# Side-chain replacements in a minibinder against a Saccharopolyspora DUF600 protein

The target is a DUF600 family protein from Saccharopolyspora, or possibly one domain of it. Its site offers strand edges for backbone pairing, flanked by helices and loops.

Target sequence: MTAPLQLSPEQQNELLSDLTLRLVEALPEQGWTKLVLEYRHVGKHIQTSVGLITENNEIQHWDPPAYIWRYFQTLRHGMYTEGQGTWFSIQFTVDQPDTYRVQYNYEVEPKWGTPSAEEFQVDLERYPRTDEHMPAWFREKIS

Starting binder, 63 residues: QETVETVTVDGEEFTQYSSPIPPEDVIPNNPDFDTNEVMKFSPKVRALYRRRRGLPPDEDALQ

Every structure here is a computed model, and every binding outcome a prediction rather than a measurement. Each variant is built on and compared with the best design so far, called the reference. Replacements are always in the binder.

## Glutamate in place of Asp10, proline in place of Ser18, serine in place of Glu24

Binder loop residues Asp10 and Glu24 form salt bridges with target Arg70 and Lys111, and Ser18, in the second strand, hydrogen-bonds to target Thr48. The predicted effect on binding is strongly negative. No reliable pose emerges. Proline may disrupt strand pairing, but its effect is not isolated.

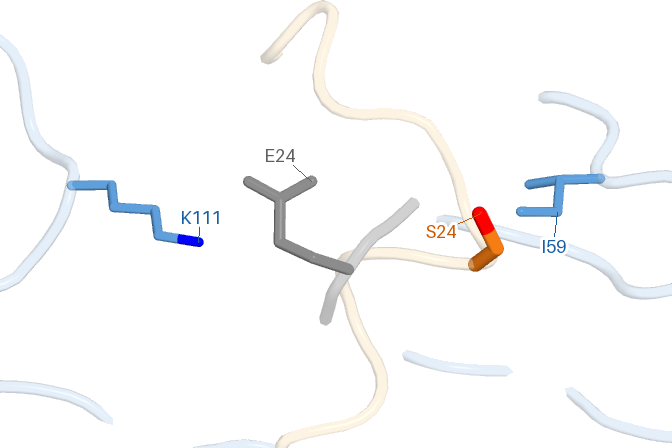
Serine (orange) in place of Glu24 (gray) near target Ile59 and Lys111 (blue), with the variant overlaid on the reference pose. In every panel, a dashed line is a polar contact in that particular model; the text follows the consensus of the predictions, so the two can differ.

## Isoleucine in place of Thr6, arginine in place of Gln16, alanine in place of Val45

Binder Thr6 makes no lasting contact, strand residue Gln16 rests on target Ile46, Thr48 and Trp69, and helical Val45 meets target Leu21. One would expect this variant to bind about as tightly as the reference. Arginine and alanine keep those partners and isoleucine stays unengaged, which may explain the tolerance.

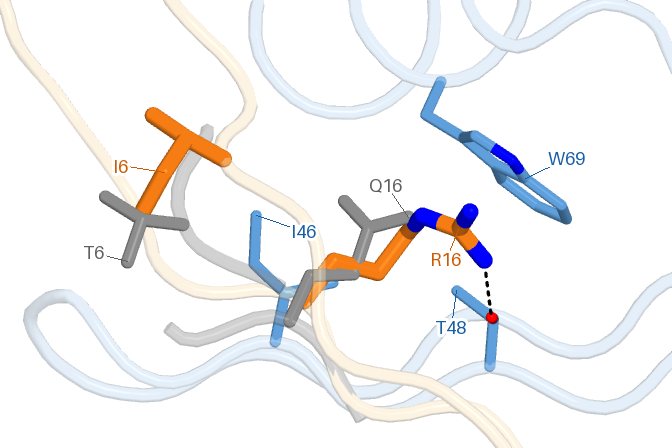
Arginine in place of Gln16 and isoleucine in place of Thr6, with target Ile46, Thr48 and Trp69.

## Methionine in place of Pro22

Binder Pro22, in a loop, only grazes target Glu38, Arg40, Ser49 and Lys111. Given methionine, the variant is expected to roughly equal the reference. The pose shifts, but the longer side chain finds no stable partner.

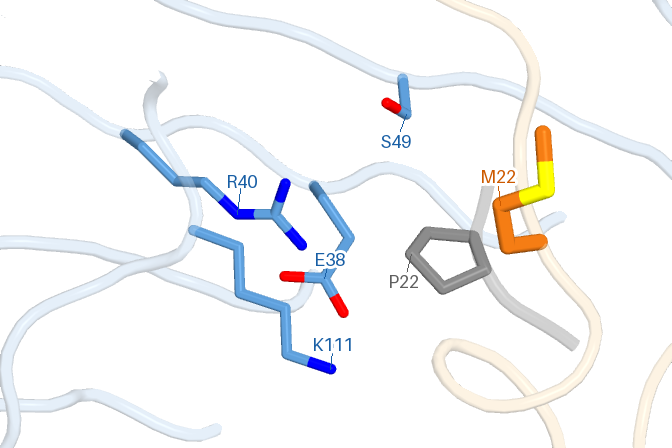
Methionine in place of Pro22, with target Glu38, Arg40, Ser49 and Lys111.

## Glycine in place of Val45

Val45 lies on the binder's helix against target Leu21. In the models, glycine appears to boost binding, and this variant becomes the reference. Contact with Leu21 nearly vanishes, while binder Pro23 reaches target Ile59 and binder Phe33 reaches target Glu38 and Ser89. The binder may settle differently, but local contacts do not explain the gain.

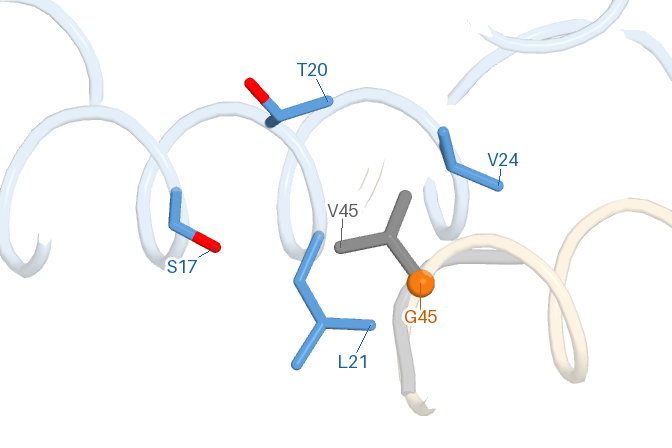
Glycine in place of Val45, with target Ser17, Thr20, Leu21 and Val24.

## Methionine in place of Glu12, arginine in place of Gln16, proline in place of Ile21

Binder Glu12 pairs with target Arg126, Gln16 lies against target Ile46, Thr48 and Trp69, and loop residue Ile21 covers target Val36, Ser49 and Val50. This form is predicted to perform far worse than the reference and cannot be placed reliably. Since arginine was tolerated earlier, the lost charge or proline's constrained backbone is the likelier cause.

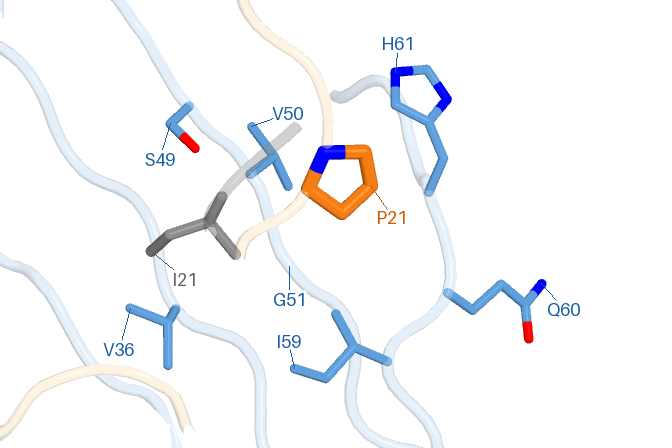
Proline in place of Ile21, with target residues including Val36, Ser49 and Val50.

## Leucine in place of Ile21, valine in place of Thr35, tyrosine in place of Met39

Binder Ile21 sits by target Val36 and Val50, loop residue Thr35 hydrogen-bonds to the backbone of target Tyr104, and third-strand Met39 pairs with target Tyr100. The computed effect on binding is negative. Leucine stays on much the same patch and tyrosine keeps methionine's contacts, but valine loses the bonds to Tyr104. Its missing hydroxyl is a plausible cause.

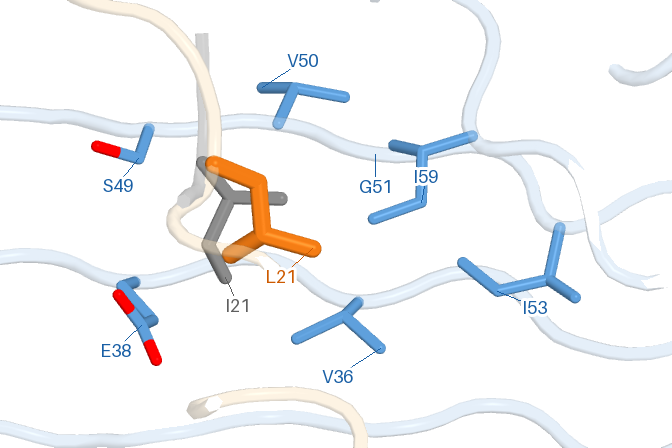
Leucine in place of Ile21, with target residues including Val36, Glu38, Ser49 and Gly51.

## Glutamate in place of Arg46

Arg46, on the binder's helix, forms a salt bridge with target Asp98. One would expect the variant to bind about as tightly as the reference. Like charges now sit together, so either this pairing matters little or a regained bridge from binder Glu24 to target Lys111 compensates.

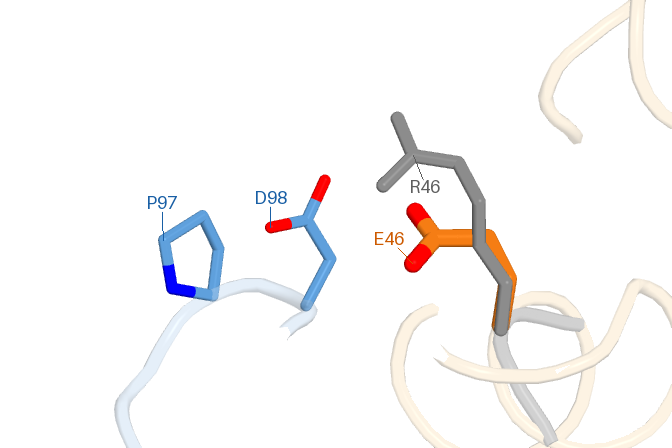
Glutamate in place of Arg46, with target Pro97 and Asp98.

## Valine in place of Thr35, tyrosine in place of Phe41, lysine in place of Arg53

Binder Thr35 bonds to target Tyr104, loop residue Phe41 nestles among target Thr20, Val24, Val94 and Tyr100, and helical Arg53 bonds to target Glu29 and Gln96. Given these replacements, the variant is expected to fall short of the reference. The pose moves and all the new residues disengage. Tyrosine's hydroxyl may suit the largely nonpolar pocket poorly, though valine is again a suspect.

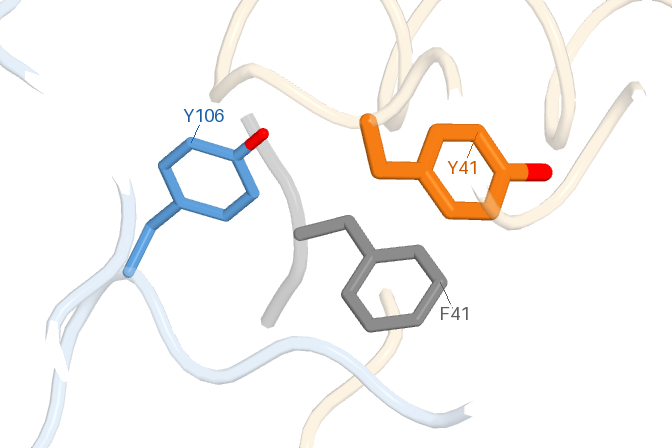
Tyrosine in place of Phe41, with target Tyr106 and the old binder overlaid on the new pose.

## Lysine in place of Met39

Binder Met39 lies against target Tyr100 and pairs with its backbone. In the models, lysine appears to be neutral. It keeps both interactions, probably because its long stem substitutes for methionine, and a new hydrogen bond to target Asn13 brings no evident benefit.

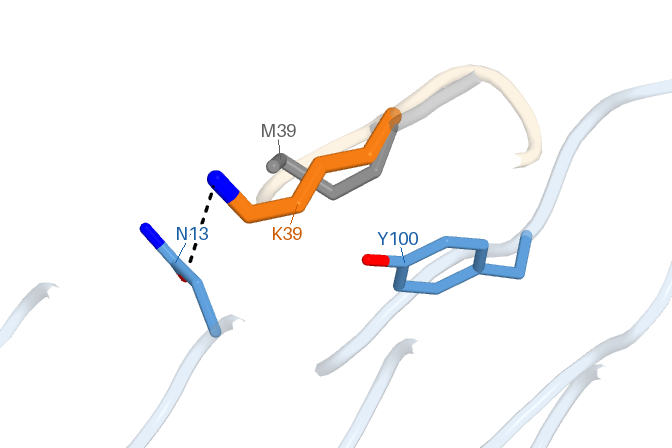
Lysine in place of Met39, with target Asn13 and Tyr100.

## Isoleucine in place of Gln16, histidine in place of Ser19, serine in place of Phe33

Binder Gln16 and Ser19 line the target strand from Ile46 to Ser49, while loop residue Phe33 spreads over target Ser89 to Gln91 and Gln103 to Asn105. This form is predicted to perform far worse than the reference. The strand replacements keep most contacts, but serine at 33 holds none, pointing to loss of the ring as the main cost.

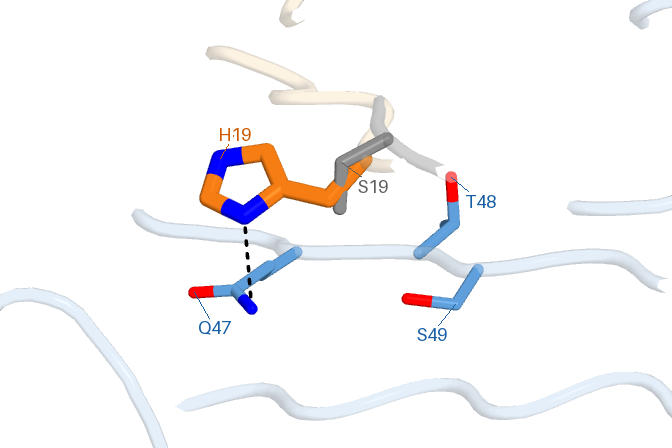
Histidine in place of Ser19, with target Gln47, Thr48 and Ser49.

## Arginine in place of Phe33, isoleucine in place of Leu48, methionine in place of Arg53

Binder Phe33 covers the target's strands, helical Leu48 touches target Leu21, Val24 and Glu25, and Arg53 bonds to target Glu29 and Gln96. The predicted effect on binding is neutral. The helix loses contacts, but the new arginine lies along target Gln103 to Asn105, bonds to Ser89 and forms a salt bridge with Glu38. A long side chain can apparently stand in for the ring.

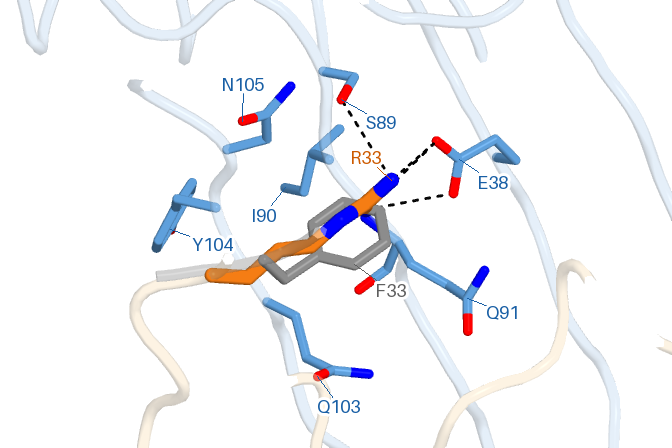
Arginine in place of Phe33, with target residues including Glu38, Ser89 and Gln103.

## Serine in place of Thr35 and Glu37, glutamate in place of Lys40

Binder Thr35 and Glu37 bond to the target backbone at Tyr104 and Val102, and Lys40 pairs with target Asp98. One would expect binding about as tight as the reference's. Serine at 35 keeps the side-chain bond, and backbone pairing at 37 survives. The bridge to Asp98 disappears, suggesting it is dispensable.

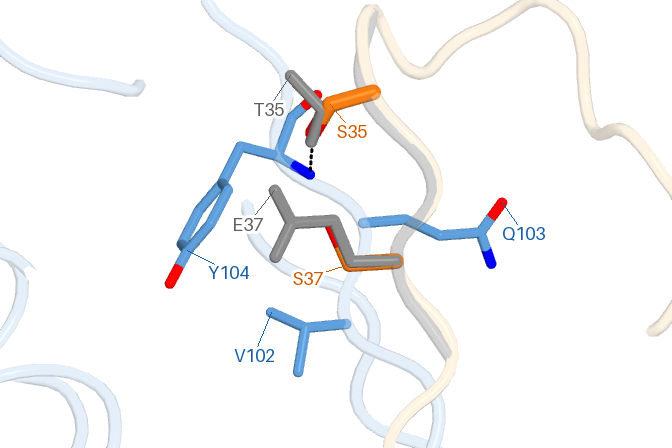
Serine in place of both Thr35 and Glu37, with target Val102, Gln103 and Tyr104.

## Serine in place of Tyr17, histidine in place of Asp25, proline in place of Thr35

Binder strand residue Tyr17 rests on target His45 and Gln47, loop residue Asp25 pairs with target Lys111, and Thr35 bonds to target Tyr104. The variant is expected to fall far short of the reference. Serine keeps the backbone pairing but loses the ring's packing, histidine trades the salt bridge for a bond to target Glu38, and proline disengages. The losses at 17 and 35 probably add up.

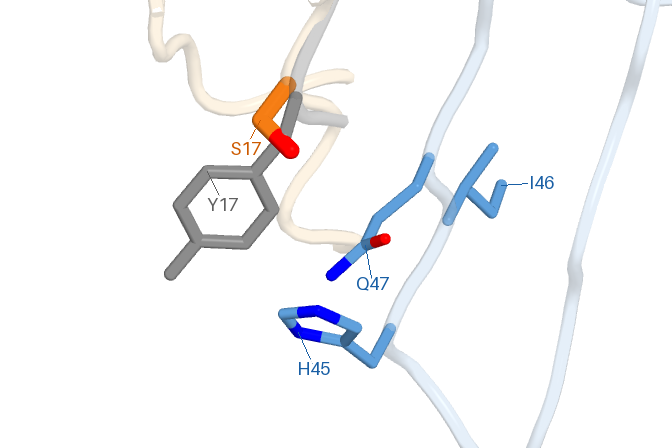
Serine in place of Tyr17, with target His45, Ile46 and Gln47.

## Phenylalanine in place of Val9 and Met39, lysine in place of Arg52

Binder Val9, in the first strand, only brushes target Arg70 and Gln73. Met39 meets target Tyr100, and helical Arg52 bonds to the target backbone at Val24, Glu25 and Leu27. This form is predicted to perform better than the reference and replaces it. Binder Phe9 now covers target Arg70, Gln73 and Thr74, Phe39 adds target Asn13 and Val102, and lysine keeps the backbone bonds. Broader aromatic packing likely helps, though neither ring is tested alone.

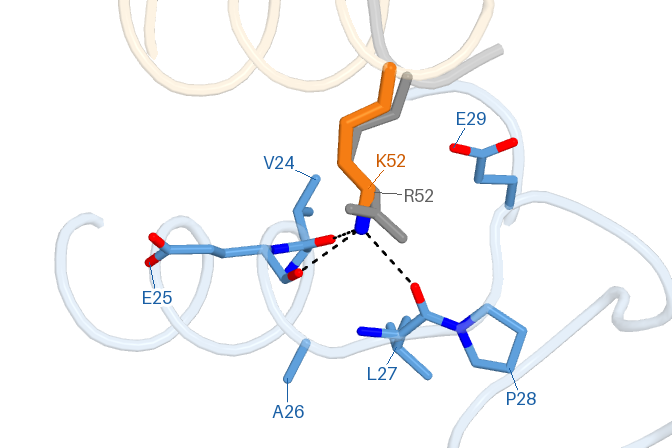
Lysine in place of Arg52, with target Val24 through Glu29.

## Tyrosine in place of Asp32, serine in place of Phe33, leucine in place of Asp34

In this binder loop, Asp32 skims target Asn105 and Val108, Phe33 covers the target's strands, and Asp34 bonds to the target backbone at Tyr104, Tyr106 and Glu107. In the models, the replacements appear to compromise binding severely. Tyrosine settles against Val108, but serine retains little packing and leucine loses aspartate's bonds, probably loosening the loop.

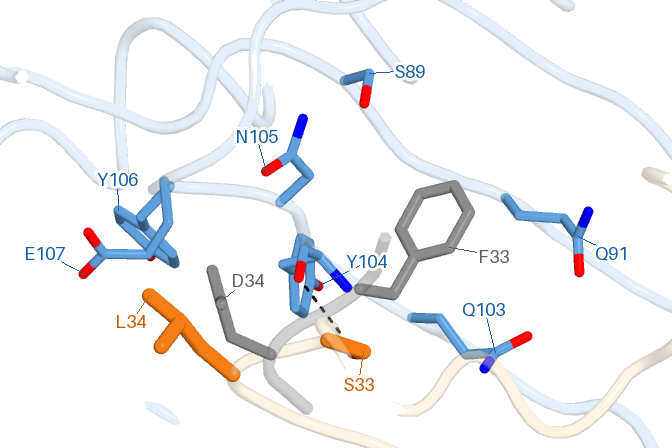
Serine in place of Phe33 and leucine in place of Asp34, with target Ser89, Gln91 and Gln103 through Glu107.

## Histidine in place of Gln16, arginine in place of Asp25, valine in place of Gly45

Binder Gln16 touches target Ile46, Thr48 and Trp69. Asp25 pairs with target Arg40 and Lys111 but sits near the target's acidic Glu38, and Gly45 scarcely reaches target Leu21. The predicted effect on binding is positive, and this variant becomes the reference.

Histidine adds a hydrogen bond to Thr48, arginine forms a salt bridge with Glu38 despite nearby Lys111, and binder Ser19 and Ile21 gain backbone pairing with target Val50. The charge reversal and longer pairing may explain the gain. Valine restores contact with Leu21 but undoes an earlier improvement, so its contribution is uncertain.

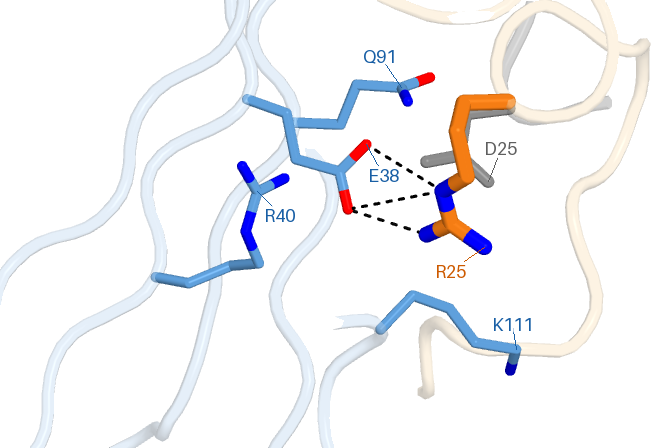
Arginine in place of Asp25, with target Glu38, Arg40, Gln91 and Lys111.

## Glutamate in place of Asp34

Binder Asp34 bonds to the target backbone at Tyr104, Tyr106 and Glu107. One would expect the variant to bind about as tightly as the reference, which is retained. Glutamate makes the same contacts, so the loop seems to accommodate either acid, although binder Thr35 loses its backbone pairing.

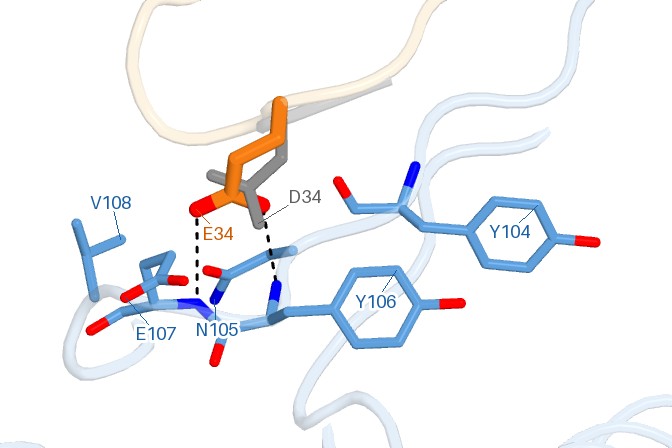
Glutamate in place of Asp34, with target Tyr104 through Val108.

## The resulting design and what the target favors

The best design has phenylalanine in place of Val9 and Met39, histidine in place of Gln16, arginine in place of Asp25 and lysine in place of Arg52. It is predicted to bind far better than the start, with a confidently modelled interface.

Final binder: QETVETVTFDGEEFTHYSSPIPPERVIPNNPDFDTNEVFKFSPKVRALYRRKRGLPPDEDALQ

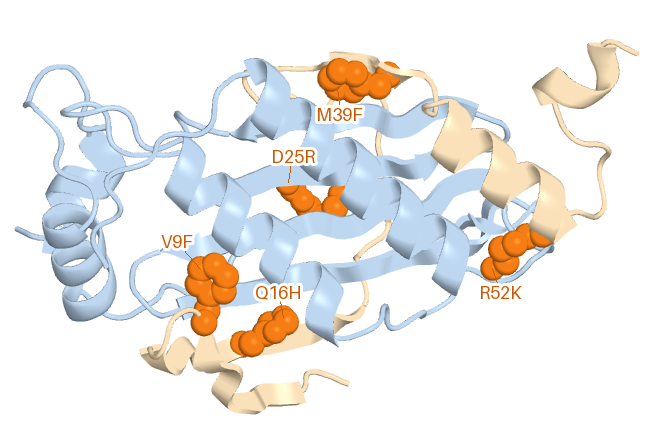
The final complex, with the target pale blue, the binder pale orange and side chains that differ from the start as orange spheres.

The predictions favor a binder that pairs its backbone with two target edges: binder residues 15 to 21 with target Lys44 to Val50, and binder residues 34 to 41 with target Asp98 to Tyr104. Along the binder, they favor a large side chain at 33, an acid at 34, a small hydroxyl-bearing residue at 35, and retention of Tyr17, Ile21 and Phe41. Phenylalanines at 9 and 39, histidine at 16 and arginine at 25, facing target Glu38, accompany the predicted gains.

Binder positions 22, 37, 40 and 46 appear tolerant, and the preference at 45 is unresolved. The predictions disfavor variants with proline at 18, 21 or 35, serine at 17 or 33, or valine at 35. Most of these preferences come from combined replacements, so they remain inferences about the individual positions.